# Designing a minibinder for the acetolactate synthase small subunit

Target, the acetolactate synthase small subunit: MKHTISILCDDVPGVMTRISGLFSRRGFNIESLSVGVTDNPGKSRFTIVVNGDDTVLEQLRKQLQKLINVINVWDYKEESIVSREHALLKVKAISSNRAELLQLVSSIPARIIDSSGDLWTLEITGDTEDVSSFIDLFRHYGIVESIRTGKIALKRG

Starting minibinder, 90 residues: GPVRLDVEMAGPAKRELEIDVVVDPARPRAGDLVRLRVSTARPVERRYKFHLLIMYEDDAGAAGPAVAPVTLEPGARSVDVEARLPPFPQ

The site was a mostly helical surface of the target, where nonpolar Leu104, Ile108, Phe134 and Leu137 lay among acidic residues, including Glu100, Asp127, Glu129, Asp130 and Asp136. The binder met it with strands, loops and its first helix. All structures and binding effects described here were computed, and none was measured experimentally. Each trial mutated the parent sequence, meaning the best binder design up to that point.

Trial 1. Lys49Arg changed a residue on the binder's fourth strand that formed a salt bridge with target Asp127. Predicted affinity increased, and the mutation was kept. Arg49 formed salt bridges with target Asp127, Glu129 and Asp130, probably because its broad guanidinium group could engage more of this acidic cluster than lysine's amine.

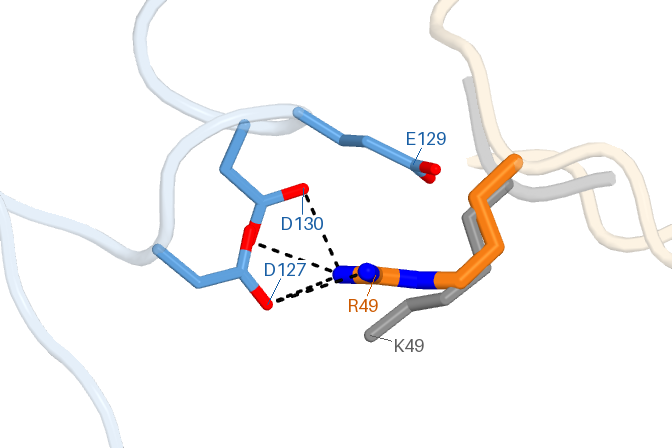
Lys49Arg is shown with target Asp127, Glu129 and Asp130, with the old side chain gray, the new one orange and target residues blue. Only one of the repeated predictions is pictured each time, with dashes for its possible hydrogen bonds; the text counts only contacts that most of the models share.

Trial 2. Ala10Met lengthened a first-strand residue that lay against target Asp136 and Leu137 and made a backbone hydrogen bond to Ser133. Computed binding was essentially unchanged, so alanine stayed. Methionine preserved those contacts and added packing against target Ser133, suggesting room for a flexible chain but little to gain from it.

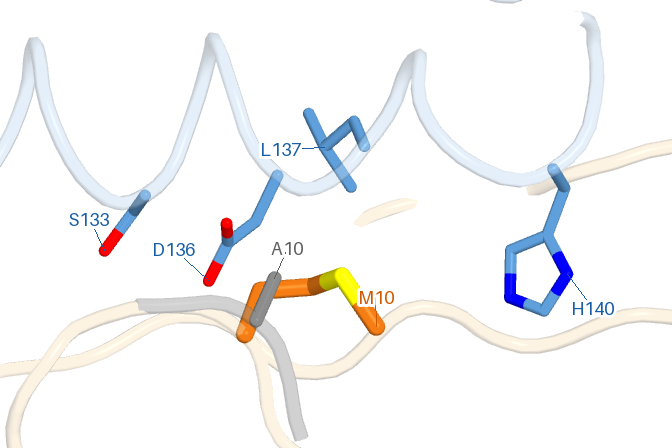
Ala10Met is shown with target Ser133, Asp136, Leu137 and His140.

Trial 3. Leu53Ile/Gly64Tyr altered the binder's fourth and fifth strands, where Leu53 rested on target Leu137 and Gly64 only grazed target Glu100 and Gln103. Computed binding went down sharply, and both mutations were dropped. No reliable bound arrangement emerged. Isoleucine's branching near the backbone or tyrosine's bulk may have spoiled the fit, but their effects could not be separated.

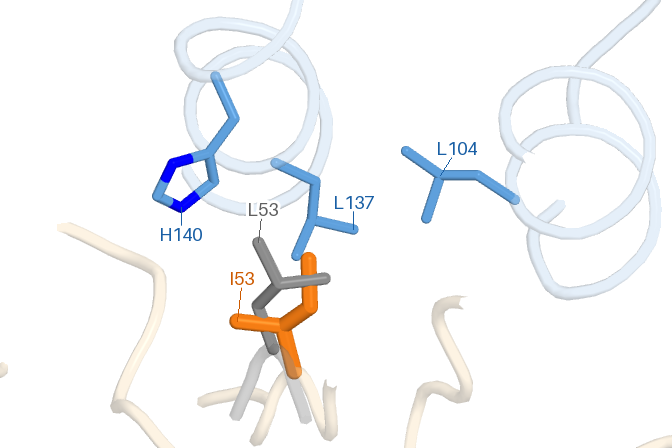
Leu53Ile is shown with target Leu104, Leu137 and His140.

Trial 4. Ala10Ser added a hydroxyl to the binder methyl group beside target Asp136 and Leu137. A large decrease in predicted affinity followed, and the parent sequence stood. The binder could no longer be placed with confidence. Since the larger methionine had been tolerated, polarity was a likelier cause than size: a hydroxyl next to leucine may lose water without finding a new partner.

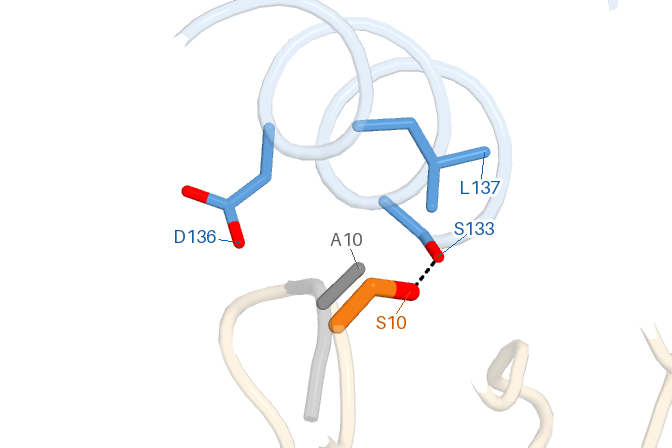
Ala10Ser is shown with target Ser133, Asp136 and Leu137.

Trial 5. Gly11Lys put a long, positive side chain on a binder loop residue whose backbone hydrogen-bonded to target Asp136. Predicted affinity decreased steeply, so glycine remained. The modelled complex was too uncertain to show contacts. The loop may have needed glycine's small size or its unusual range of backbone angles.

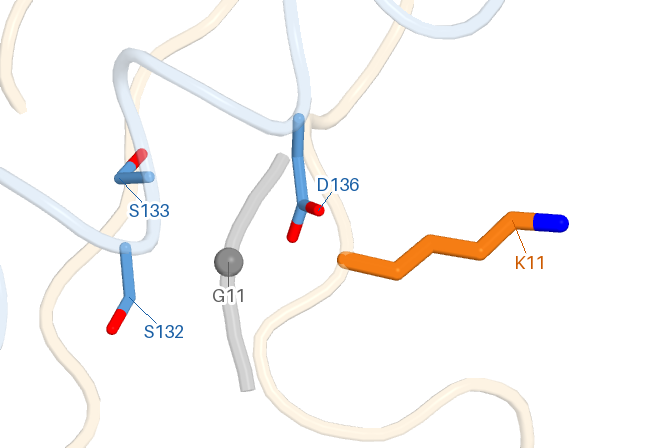
Gly11Lys is shown with target Ser132, Ser133 and Asp136.

Trial 6. Pro65Val replaced a fifth-strand residue that sat against target Glu100, Gln103 and Leu104, with a backbone hydrogen bond to Gln103. Computed binding went up, and valine entered the parent sequence. It retained all those contacts. Elsewhere, binder Met55 met target His140, and binder Pro87 gained a backbone hydrogen bond to target Gln103 as binder Tyr56 lost its bond to that residue. Valine suits strands better than proline and may have let the sheet settle while keeping this position nonpolar.

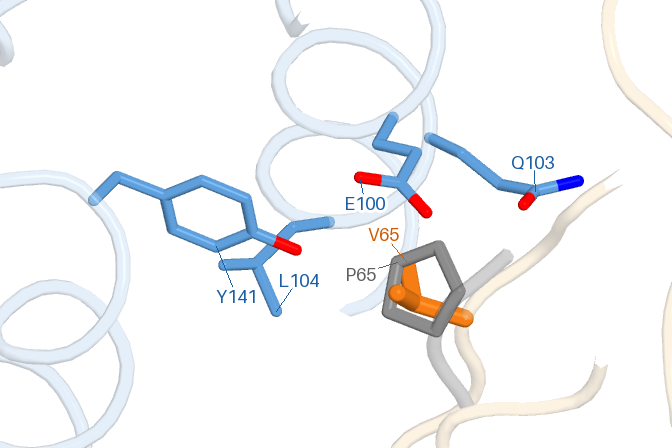
Pro65Val is shown with target Glu100, Gln103, Leu104 and Tyr141.

Trial 7. Met55Arg/Tyr56Phe changed neighbors on the binder's fourth strand: Met55 leaned on target His140, while Tyr56 now scarcely reached target Gln103. The pair increased predicted affinity and was carried forward. The new residues made the same contacts as the old, leaving the gain unexplained. Added positive charge near an acidic surface or removal of an unused hydroxyl could have helped, but neither mutation was tested alone.

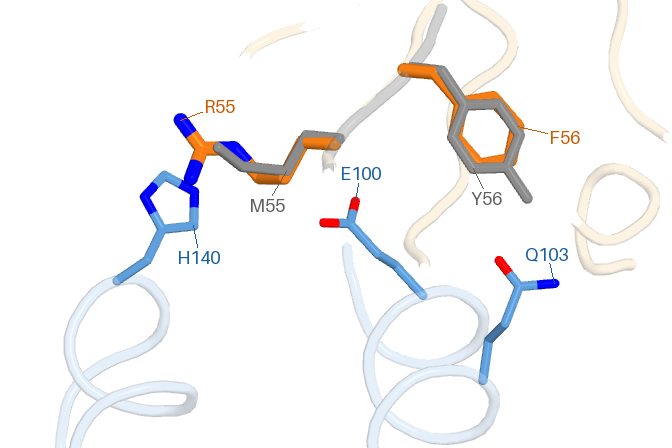
Met55Arg/Tyr56Phe is shown with target Glu100, Gln103 and His140.

Trial 8. Val65Glu introduced an acid where the binder's valine contacted target Glu100, Gln103 and Leu104. Computed binding went far down, and valine was retained. Glutamate kept the backbone bond to target Gln103 and hydrogen-bonded to Tyr141, while binder Pro89 gained contact with target Glu100. Valine's packing was lost, however, which together with repulsion from target Glu100 probably outweighed those additions.

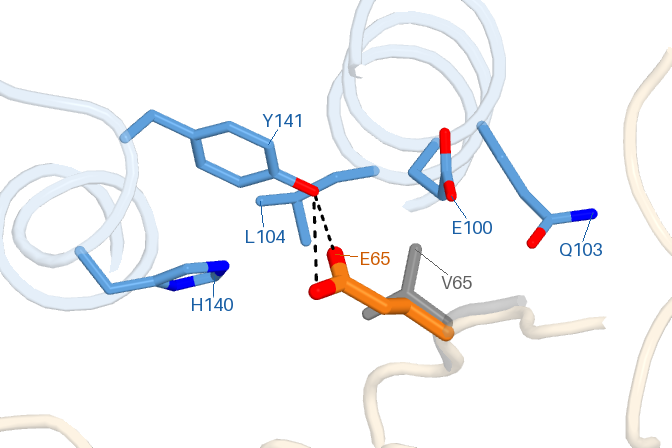
Val65Glu is shown with target Glu100, Gln103, Leu104, His140 and Tyr141.

Trial 9. Ala63Arg extended a fifth-strand residue that only brushed target Glu100. Predicted affinity increased, and Arg63 joined the parent sequence. Its own contact remained marginal, although binder Ala10 regained packing against target Asp136. With no salt bridge from Arg63, longer-range attraction to the acidic site was a plausible but uncertain explanation.

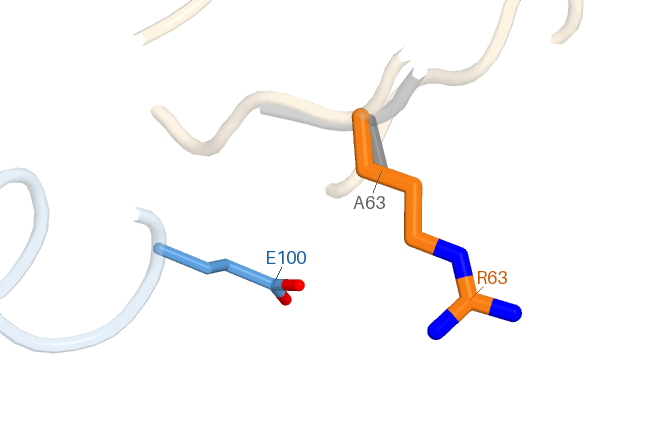
Ala63Arg is shown with target Glu100.

Trial 10. Pro89Arg replaced a binder loop proline lying against target Ala99 and Gln103. This sent computed binding down, and the mutation was discarded. Arg89 found no lasting partner, and binder Pro87 lost its backbone bond to target Gln103, though binder Arg63 gained packing against target Glu100. The proline ring had probably both supplied contact and steadied the loop.

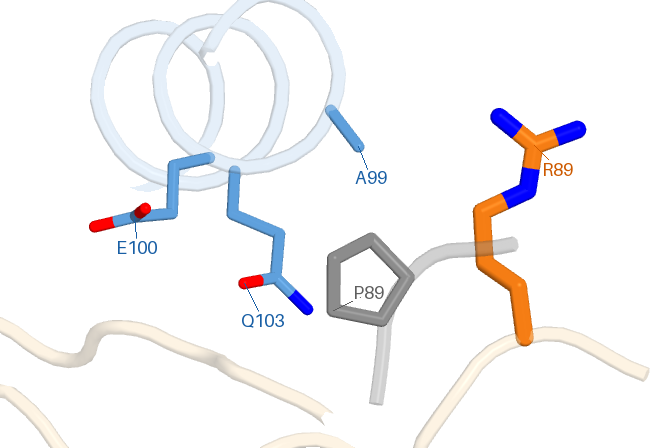
Pro89Arg is shown with target Ala99, Glu100 and Gln103.

Trial 11. Arg63Met removed the charge from the binder side chain at the fringe of target Glu100. Predicted affinity decreased, so arginine stayed. Methionine made similarly faint contact; binder Arg55 gained a salt bridge to target Glu100, while binder Ala10 lost its packing against target Asp136. Arginine's advantage over both alanine and methionine suggested that charge mattered more than length.

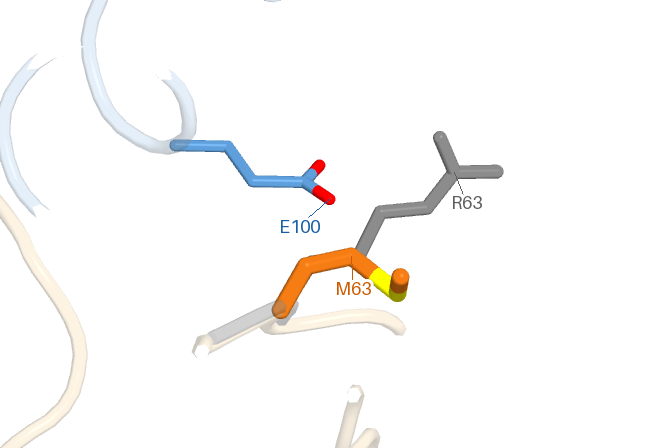
Arg63Met is shown with target Glu100.

Trial 12. Pro87Gln changed a binder loop residue whose backbone hydrogen-bonded to target Gln103. Computed binding held about level, and the parent sequence was left as it was. Glutamine made the same bond, consistent with a contact that depended little on the side chain.

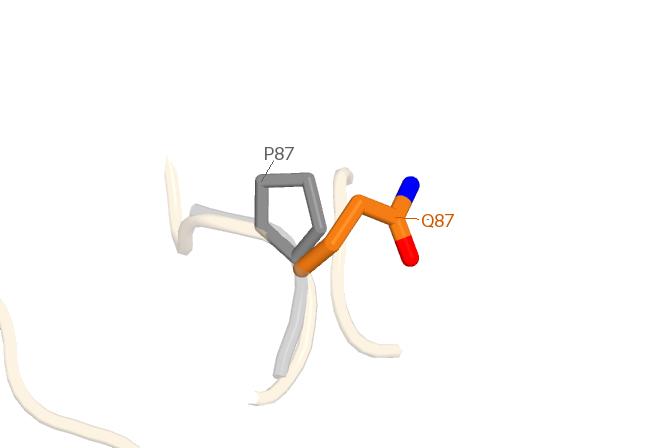
Pro87Gln is shown with no target residue near enough to be drawn.

Trial 13. Ala10Val introduced a branched side chain where the binder's alanine touched target Asp136 and Leu137 and bonded through its backbone to Ser133. Predicted affinity decreased greatly, and valine was not adopted. The local packing survived, but the hydrogen bond disappeared, as did the contact between binder Arg55 and target His140. Unlike methionine, valine branches right beside the backbone and may have pushed the strand out of position.

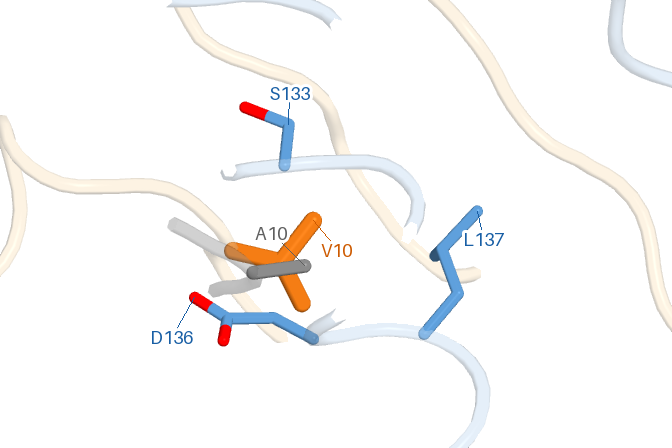
Ala10Val is shown with target Ser133, Asp136 and Leu137.

Trial 14. Arg49Ala shortened the binder side chain that bridged to target Asp127, Glu129 and Asp130. Computed binding went down, and arginine was kept. Alanine made no salt bridges and hardly reached target Glu129, supporting the inference that charge pairing made this position useful.

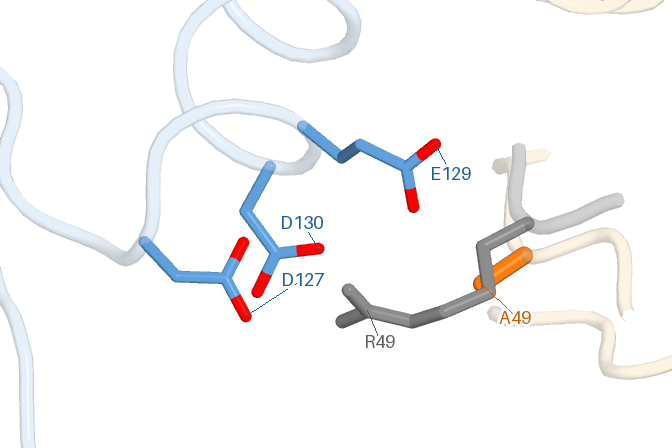
Arg49Ala is shown with target Asp127, Glu129 and Asp130.

Trial 15. Ala10Pro/Gly11Pro replaced the binder residues whose backbones bonded to target Ser133 and Asp136, respectively. The result was a decrease in predicted affinity, and neither mutation was kept. Both prolines lay against target Asp136, and the second also met Arg139, but both hydrogen bonds vanished. Binder Pro12 lost contact with target Ser132, and binder Lys14 lost its salt bridge to target Asp136. New contacts from binder His51 to target Ser133 and Leu137, and from binder Leu53 to target Leu104, apparently did not compensate. Proline's rigidity and lack of an amide hydrogen were likely causes, though neither position could be singled out.

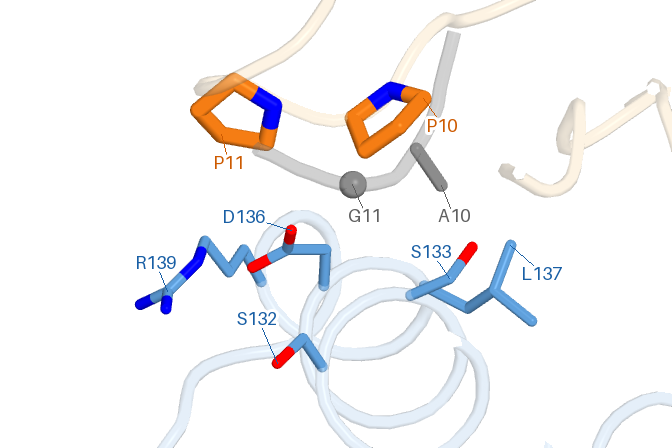
Ala10Pro/Gly11Pro is shown with target Ser132, Ser133, Asp136, Leu137 and Arg139.

The best design carried Lys49Arg/Met55Arg/Tyr56Phe/Ala63Arg/Pro65Val. Its predicted affinity was far above that of the starting design, and its interface was modelled with confidence.

Final sequence: GPVRLDVEMAGPAKRELEIDVVVDPARPRAGDLVRLRVSTARPVERRYRFHLLIRFEDDAGARGVAVAPVTLEPGARSVDVEARLPPFPQ

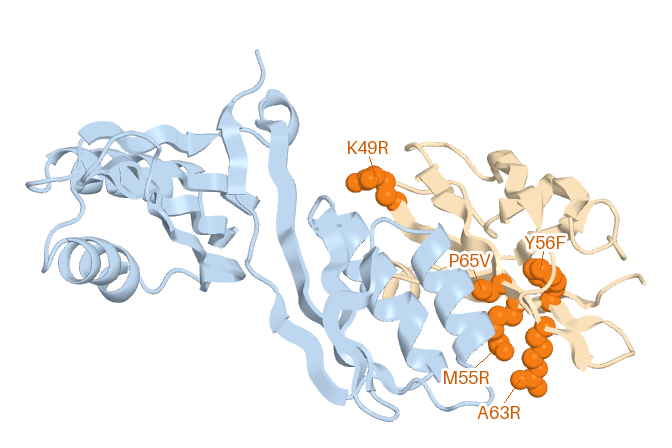
The whole final complex is shown with the target pale blue, the binder pale orange and side chains that differ from the start as orange spheres.

Against this target, the predictions favored arginine at binder position 49 to pair with target Asp127, Glu129 and Asp130, and valine at binder position 65 to cover target Leu104 and its neighbors. They also favored arginine at binder position 63 and the binder's Arg55 and Phe56 taken together. Binder His51, Leu53 and Val67 supplied packing around target Phe134 and Leu137, and binder Lys14 paired with target Asp136, although none of these was tested alone.

The predictions also favored preserving the backbone bonds to target Ser133 and Asp136, with alanine, or the tolerated methionine, at binder position 10 and glycine at 11. In the binder's last loop, proline was preferred to arginine at 89, whereas 87 accepted glutamine. The binder changes to avoid were serine or valine at 10, lysine at 11, prolines at both, an acid at 65, loss of positive charge at 49 or 63, and the Leu53Ile/Gly64Tyr pair.